# Editing a nanobody against a bacterial ABC transporter protein

The starting design is a 120-residue nanobody (VHH) that sits against helices and loops of a bacterial ABC transporter domain-containing protein.

Target sequence: MLEVKDINVYYGNIHALKDVSFNVNDGEIVALIGANGAGKSTTLKTVSGLLRSRTGDIVFNGKSIAHTEPYKLVSEGLAHVPEGRRIFLQMTVLENLEMGAYTQKDGIKEGIDDIFRRFPRLKHRKNQIAGTLSGGEQQMLAMGRAMMSHPKLLMLDEPSMGLAPILVQQIFDIIKELHAAGTTILLVEQNAEMALAIADRAYVCESGRIVLSGTGAELAASDQIKRAYLGG

Starting design: QLQLVESGGGLVQPGGSLRLSCAASGFTFSNSLFAWVRQPHGKGLEYIATINIDGSNTYYSDSVKGRFTISRDNAKNTLYLQMNSLKPEDTAMYYCARLEMVGFEPREYKGQGTQVTVSS

Backbone model:
């Protein structure tokens, strides 16, 4: 599905990503964990074409996307849900979902019906202004909007951030349901415990480098990871 | 070159009507969502009406519901706001706003606006 090969990303003179390599295979949940400033969001922005790497390559389904424009990536099956519930706050739930289908020629109504099946709380609020939703509902809307493009790979940037624990659980349950329905997932999370619990494989990012990898279970059991990220 | 040009504003007496237009160019009109946004002098922006890509769904703020009608003509690349039963409180600069996704980032563009003044 996705291969990231020795990418190096700069903000001016700051070397933000340093020879970062990882992969995501078809049908996997892969987690990228680490502290704030470790390079997690920069990695997603680089994969999605919002930033450019100076060196290295990014291969999506056998094709280099290192120079591909973001709108073409959406058409090729990549979706990116950014940090911060980036939705149109003054538009309705329905209008926000429709914006996710901007690359689709038809089937928009059927796509919306599928999203409402997965997120029934959104269906009951379809004509409600998105800014009046709870934070958890806003996050669900951002995820539903991304799913309107029918992605092969869904990249999620800290989808549980700032949510109450019950809503965090609901977000992770939704991630598992999307994965069970056939979506490949790259999950960036600061909540290492929850991310490792659902991930097939994980990578640990520190100071712009991948420093460790393994299965979710292997990393969850690691004394190093328990002390650094799991409160133990 | 993206452009949104509002027109049709002016001075009108309370109870009167105006029809605002927004002529759009430099992008694919039929793939965009639109809103009318107003700003009374010295106050914040108020989103008063929205319309989806084919015009099948509209939303109105409580302040204008029943009095204003948003519509679009995709063949003419034009957005409209029919304003009836105007009140002094409707006095504001009125902007046409285009909503789009760039990748997965929402973006909004507003025109320069047209002034509506409701006064006896």
């Amino acid at each position: 599905m996705l291969e990231v090969k020795d990418i190096n990303v700069y903000y001016g003179n700051i070397h933000a990503l340093k020879d970062v390599s990882f992969n995501v295979n078809d049908g996997e949940i892969v987690a990228l964990i680490g502290a704030n400033g470790a390079g997690k969001s920069t990695t997603l922005k680089t994969v999605s074409g919002l930033l450019r790497s100076r060196t290295g390559d990014i291969v999506f389904n056998g094709k280099s996307i290192a120079h591909t424009e973001p709108y073409k990536l959406v058409s090729e099956g990549l979706a990116h849900v950014p940090e911060g519930r980036r939705i149109f706050l003054q538009m309705t739930v329905l209008e926000n979902l429709e914006m996710g289908a901007y690359t689709q020629k038809d089937g928009i109504k059927e796509g919306i019906d599928d999203i409402f099946r997965r997120f029934p709380r959104l269906k009951h609020r379809k004509n409600q202004i998105a800014g009046t939703l709870s934070g958890g509902e806003q996050q669900m809307l951002a995820m539903g909007r991304a799913m309107m493009s029918h992605p092969k790979l869904l990249m999620l940037d800290e989808p549980s951030m700032g949510l109450a624990p019950i809503l965090v659980q609901q977000i992770f349950d939704i991630i598992k349901e999307l994965h069970a329905a056939g979506t490949t997932i790259l999950l960036v999370e600061q909540n290492a415990e929850m991310a490792l619990a659902i991930a097939d494989r994980a990578y640990v990012c520190e100071s712009g480098r991948i420093v460790l990898s393994g299965t979710g279970a292997e990393l969850a059991a690691s004394d190093q990871i328990k002390r650094a990220y799991l409160g133990g | 070159q993206l452009q949104l040009v509002e027109s049709g504003g002016g001075l009108v007496q309370p109870g009167g009507s105006l029809r605002l237009s927004c002529a759009a160019s430099g992008f694919t009109f039929s793939n965009s969502l639109f809103a009318w946004v107003r700003q009374p002098h010295g106050k914040g922006l108020e989103y008063i009406a929205t319309i989806n890509i084919d015009g099948s769904n509209t939303y109105y703020s409580d302040s204008v519901k029943g009095r204003f009608t948003i519509s679009r003509d995709n063949a003419k690349n034009t957005l409209y706001l029919q304003m009836n039963s105007l009140k002094p409180e409707d006095t504001a600069m009125y902007y046409c706003a285009r909503l789009e996704m760039v990748g997965f980032e929402p973006r909004e563009y507003k025109g320069q606006g047209t002034q509506v003044t409701v006064s006896s």

All structures and effects on binding are computed predictions, plausible but unmeasured. Residues are numbered sequentially along each chain, not by an antibody scheme.

Binder residues Leu33, Leu99 and Met101 cover a largely hydrophobic target patch formed by Phe88, Met91, Met99 and Tyr102. Beside it, binder Thr50 and Asn52 hydrogen-bond to target Glu95 and Glu98, respectively. The nanobody's third binding loop lays Phe104 near target His80, pairs Glu105 with target Arg86 in a salt bridge, and rests Pro106 on the same target loop.

## N57G

Binder Asn57 rests against target Leu94, and this design removes its side chain. Relative to the reference, meaning the best design so far, N57G is likely neutral for predicted binding. Gly57 only grazes target Glu95, which suggests that the Leu94 contact contributes little. The starting design remains the reference.

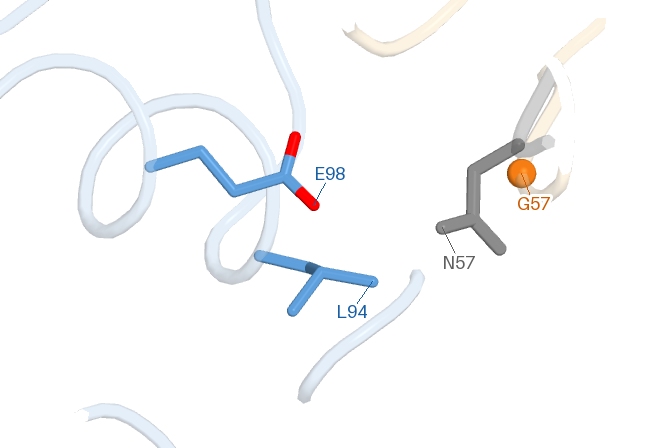
N57G near target Leu94 and Glu98, with the old side chain in gray, the new residue in orange and target residues in blue. These views use one predicted model apiece and draw its polar contacts as dashes; the text follows the consensus of the predictions, so the two can differ.

## F104G

Binder Phe104 lies against target Val74, Leu78, Ala79 and His80. With F104G, the modelled interaction is about as favorable as before, and the edit is not kept.

The pose shifts, and the Gly104 backbone hydrogen-bonds to target Arg145. Binder Asn31 reaches target Tyr71 and binder Leu33 meets target Tyr102, but Leu33 leaves target Met91 and Glu95, and binder Thr50 also leaves Met91. These gains and losses may cancel.

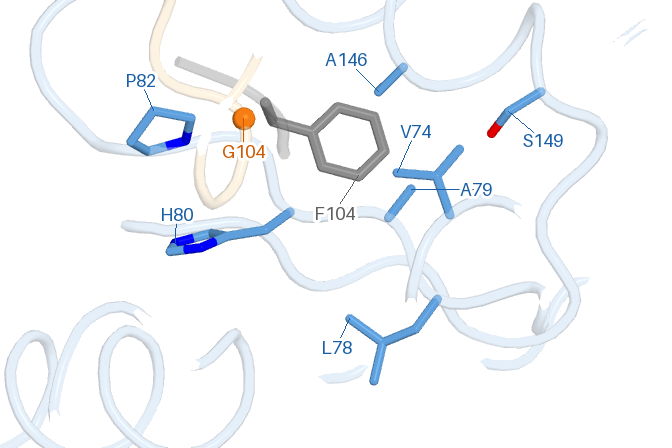
F104G with target Val74, Leu78, Ala79, His80 and their neighbors.

## L33W

Binder Leu33 touches target Met91, Glu95 and Met99. Computed against the reference, L33W is positive for binding, and this design becomes the reference.

Trp33 keeps those partners and extends to target Glu98. Its broad ring probably covers the methionine surface more fully than leucine does. Nearby contacts rearrange: binder Tyr59 trades target Ile129 for Glu95, and binder Asn52 loses its hydrogen bond to target Glu98.

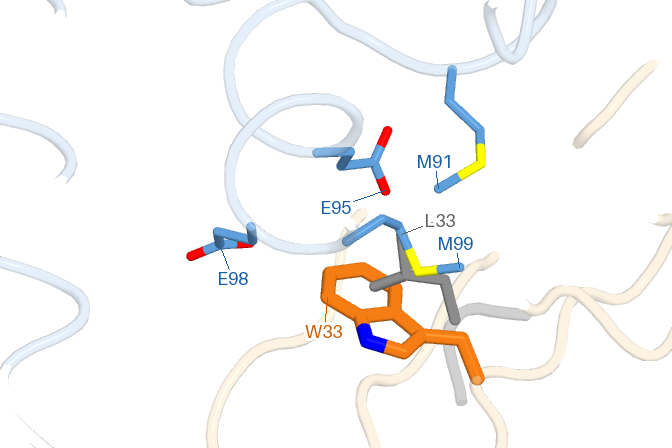
L33W with target Met91, Glu95, Glu98 and Met99.

## M101E

Binder Met101 sits among target Phe88, Met99, Tyr102 and Arg145. M101E gives a worse predicted binder and is dropped.

Glu101 forms a salt bridge with Arg145 and still touches Met99 and Tyr102, but it loses Phe88. The new ion pair probably cannot repay both the lost hydrophobic contact and the cost of taking a carboxylate out of water.

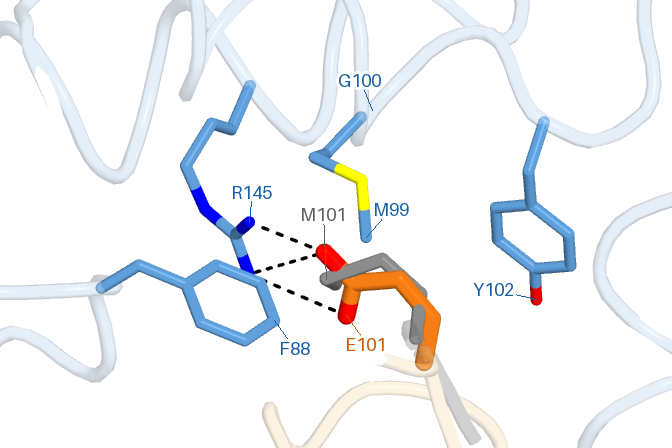
M101E with target Phe88, Met99, Gly100, Tyr102 and Arg145.

## R107Y

Binder Arg107 makes only glancing contact with target Phe88. The R107Y change is predicted to hurt binding severely, so arginine stays.

Tyr107 finds no stable partner, and the pose shifts. Binder Trp33 and Leu99 lose target Met91, and binder Met101 loses target Phe88. New contacts, including binder Trp33 with target Tyr102, apparently do not compensate. Arg107 may matter indirectly, by supporting the shape of its loop.

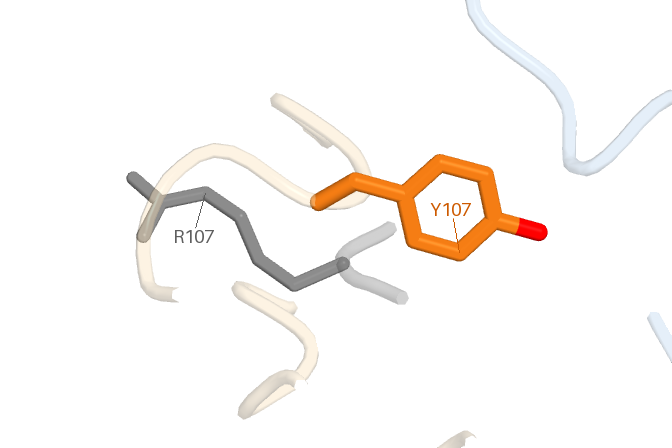
R107Y, with no target residue close enough to be drawn.

## F104G with Trp33 present

In the reference, binder Phe104 now touches target Ser48 and Pro70 as well as Val74, Leu78, Ala79 and His80. Relative to this reference, F104G is likely beneficial for predicted binding, and it is carried forward with L33W.

Gly104 lightly brushes target His80, Pro82, Arg86 and Arg145. Binder Gly103 switches its backbone hydrogen bond from target Tyr102 to His80, and binder Val102 gains target Pro70. Removing the ring plausibly lets the loop backbone settle against the target. The same edit is neutral alongside binder Leu33, so its value appears to depend on Trp33, which may steady the pose.

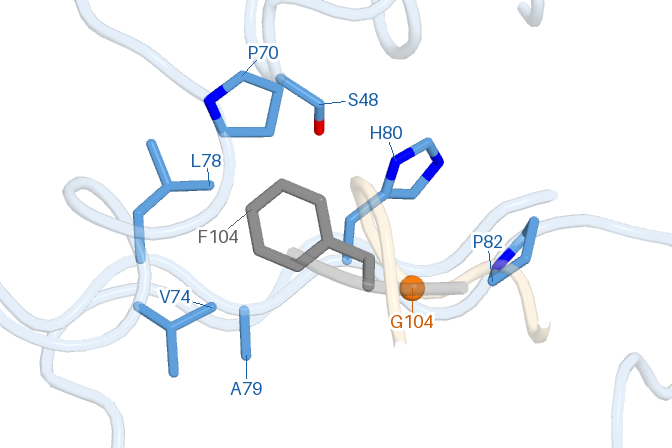
F104G with target Ser48, Pro70, Val74, Leu78, Ala79, His80 and Pro82.

## S32Y

Binder Ser32, next to Trp33, has no lasting contact with the target. Due to S32Y, the modelled interaction is reinforced, and the edit joins the reference. Tyr32 has no lasting contact either, so the contacts do not explain the gain. An effect on the nanobody's own loops is possible.

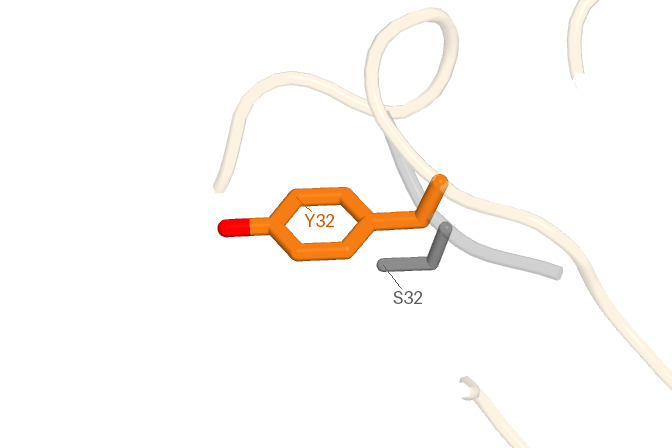
S32Y, with no target residue near enough to appear.

## G104A

In the updated reference, binder Gly104 hydrogen-bonds through its backbone to target Arg145. Computed against that reference, G104A is strongly negative for binding and is not kept.

Ala104 touches target His80 and Pro82, but the bond to Arg145 disappears. Binder Gly103 loses its bond to His80, and binder Glu105 trades target Pro82 for Arg86. Even a methyl group seems to disturb this loop, through crowding or by restricting backbone angles.

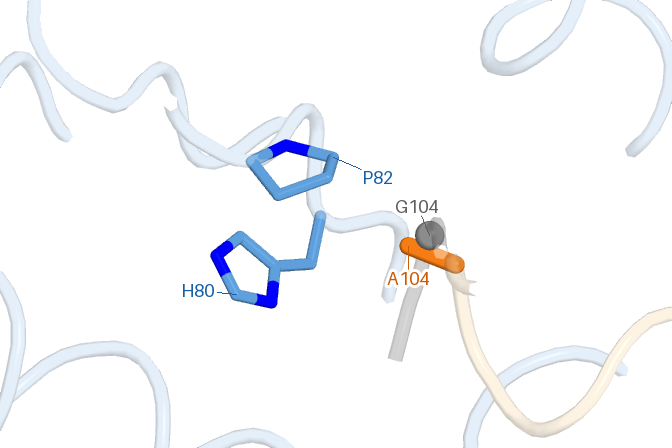
G104A with target His80 and Pro82.

## G104S

This design puts a small polar side chain on binder Gly104, whose backbone bonds to target Arg145. G104S gives a much worse predicted binder, and glycine stays.

Ser104 keeps the Arg145 bond, lies against target His80 and hydrogen-bonds to its backbone. Yet, as with alanine, binder Gly103 loses its bond to His80 and binder Glu105 leaves target Pro82. These shared losses suggest that the loop's overall seating matters more than any bond gained at position 104.

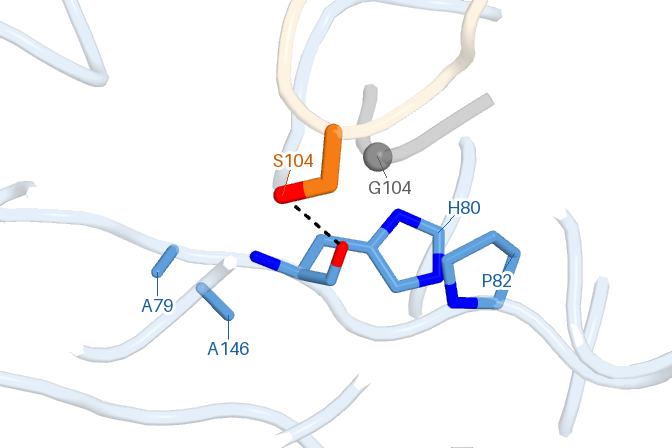
G104S with target Ala79, His80, Pro82 and Ala146.

## W33L

Binder Trp33 covers target Met91, Glu98 and Met99, and this design restores the original leucine. The W33L change is expected to hurt binding greatly, so the reference stands.

Leu33 reaches only target Met99 and Tyr102, and binder Asn57 and Tyr59 both lose hydrogen bonds to target Glu98. Tryptophan thus appears to support the neighboring polar contacts in addition to covering Met91.

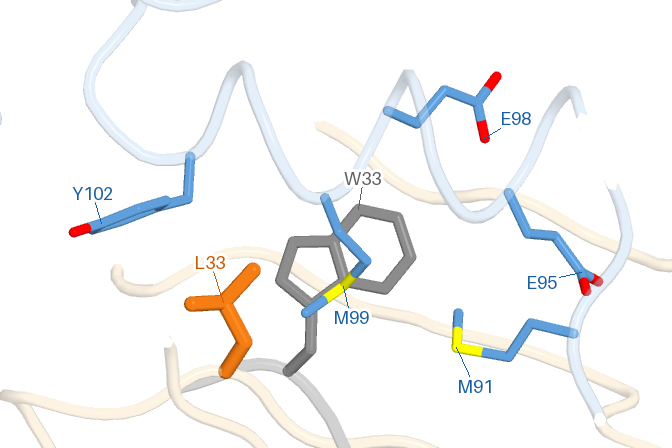
W33L with target Met91, Glu95, Glu98, Met99 and Tyr102.

## M101L

Binder Met101 now contacts target Phe88, Met99 and Arg145. M101L is likely, relative to the reference, beneficial for predicted binding, and it is carried forward.

Leu101 retains these partners and adds target Tyr102. Leucine is branched and less flexible than methionine, so it may fit this site more snugly. Together with the glutamate design, this points to a preference for a nonpolar side chain that keeps hold of Phe88.

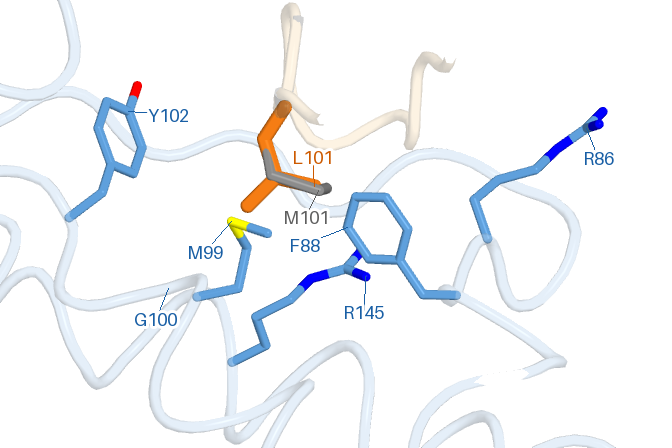
M101L with target Arg86, Phe88, Met99, Gly100, Tyr102 and Arg145.

## E105I

Binder Glu105 leans on target Pro82 and Arg86. With E105I, the predicted strength of the interaction is essentially undisturbed, and the reference is unchanged. Ile105 keeps Pro82 and loses Arg86. The negative charge therefore seems dispensable here, despite its salt bridge in the starting design.

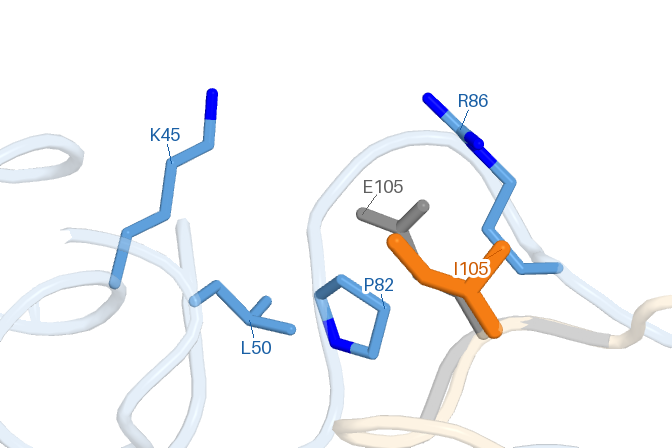
E105I with target Lys45, Leu50, Pro82 and Arg86.

## I53V

Binder Ile53 just reaches target Tyr102. Computed against the reference, I53V is flat for binding and is not adopted. The shorter Val53 has no persistent target contact, consistent with a peripheral position that contributes little.

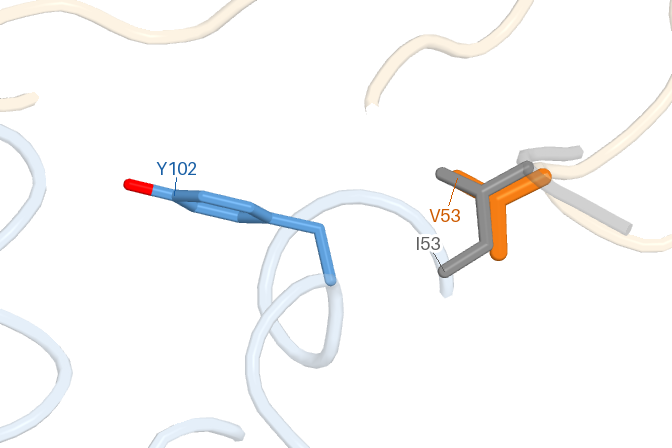
I53V with target Tyr102.

## V102I

Binder Val102 nestles against target Leu50 and Pro70. V102I brings no appreciable change in predicted binding, so valine stays. Ile102 touches the same residues, suggesting that valine already supplies the useful hydrophobic contact and that an extra carbon is merely tolerated.

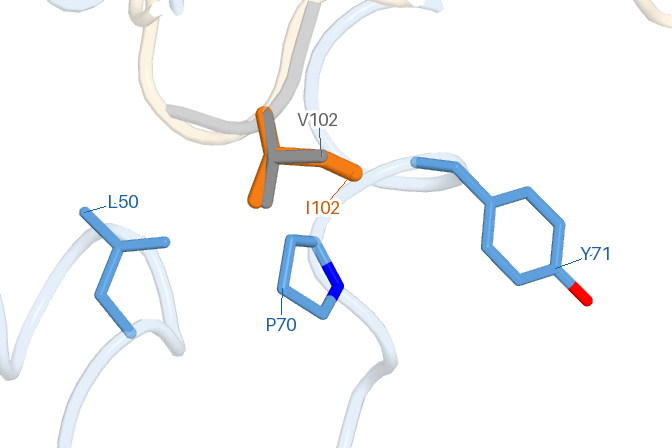
V102I with target Leu50, Pro70 and Tyr71.

## P106Y

Binder Pro106 fits against target Arg86, Ile87 and Phe88. The P106Y change is predicted to hurt binding badly and is discarded.

Tyr106 retains only Phe88. Binder Tyr47 trades target Met91 for Phe88, while binder Trp33 loses Met91 and binder Leu101 loses Phe88. Proline's compact, rigid ring probably both matches the target loop and shapes the binder's own, so a bulky replacement disturbs contacts well beyond its site.

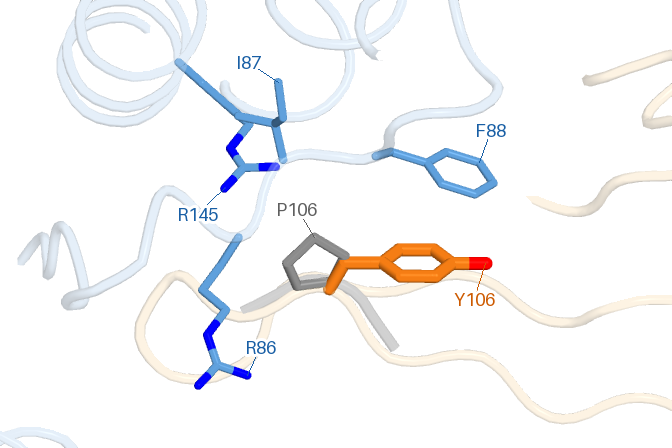
P106Y with target Arg86, Ile87, Phe88 and Arg145.

## S32Y, L33W, M101L and F104G together

The best design carries these four edits. It is predicted to bind far better than the starting design, and its interface is modelled with confidence.

Final design: QLQLVESGGGLVQPGGSLRLSCAASGFTFSNYWFAWVRQPHGKGLEYIATINIDGSNTYYSDSVKGRFTISRDNAKNTLYLQMNSLKPEDTAMYYCARLELVGGEPREYKGQGTQVTVSS

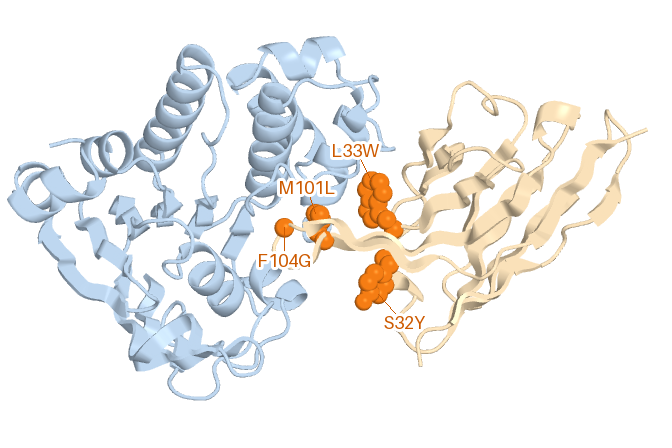
The whole final complex, with the target in pale blue, the binder in pale orange and side chains that differ from the start as orange spheres.

## What the target wants from a binder

The predictions favor close hydrophobic cover of target Phe88, Met91 and Met99. On the binder, that means a large aromatic tryptophan at 33, a nonpolar leucine at 101 and a compact proline at 106, with Tyr47 and Leu99 alongside. At the edge of this patch, polar binder residues Thr50, Asn57 and Tyr59 supply hydrogen bonds to target Glu95 and Glu98.

Near target His80 and Arg145, the predictions favor backbone contact from binder Gly103 and Gly104, provided binder Trp33 is present. Valine or isoleucine at binder position 102 suits target Leu50 and Pro70. Binder Tyr32 and Arg107 are preferred to the alternatives tried despite little or no direct contact, whereas positions 53 and 105 tolerate their edits.

The binder edits to avoid are glutamate at 101, alanine or serine at 104, a return to leucine at 33, and tyrosine at 106 or 107. In these models, a new salt bridge or hydrogen bond does not make up for lost hydrophobic cover or a disturbed loop.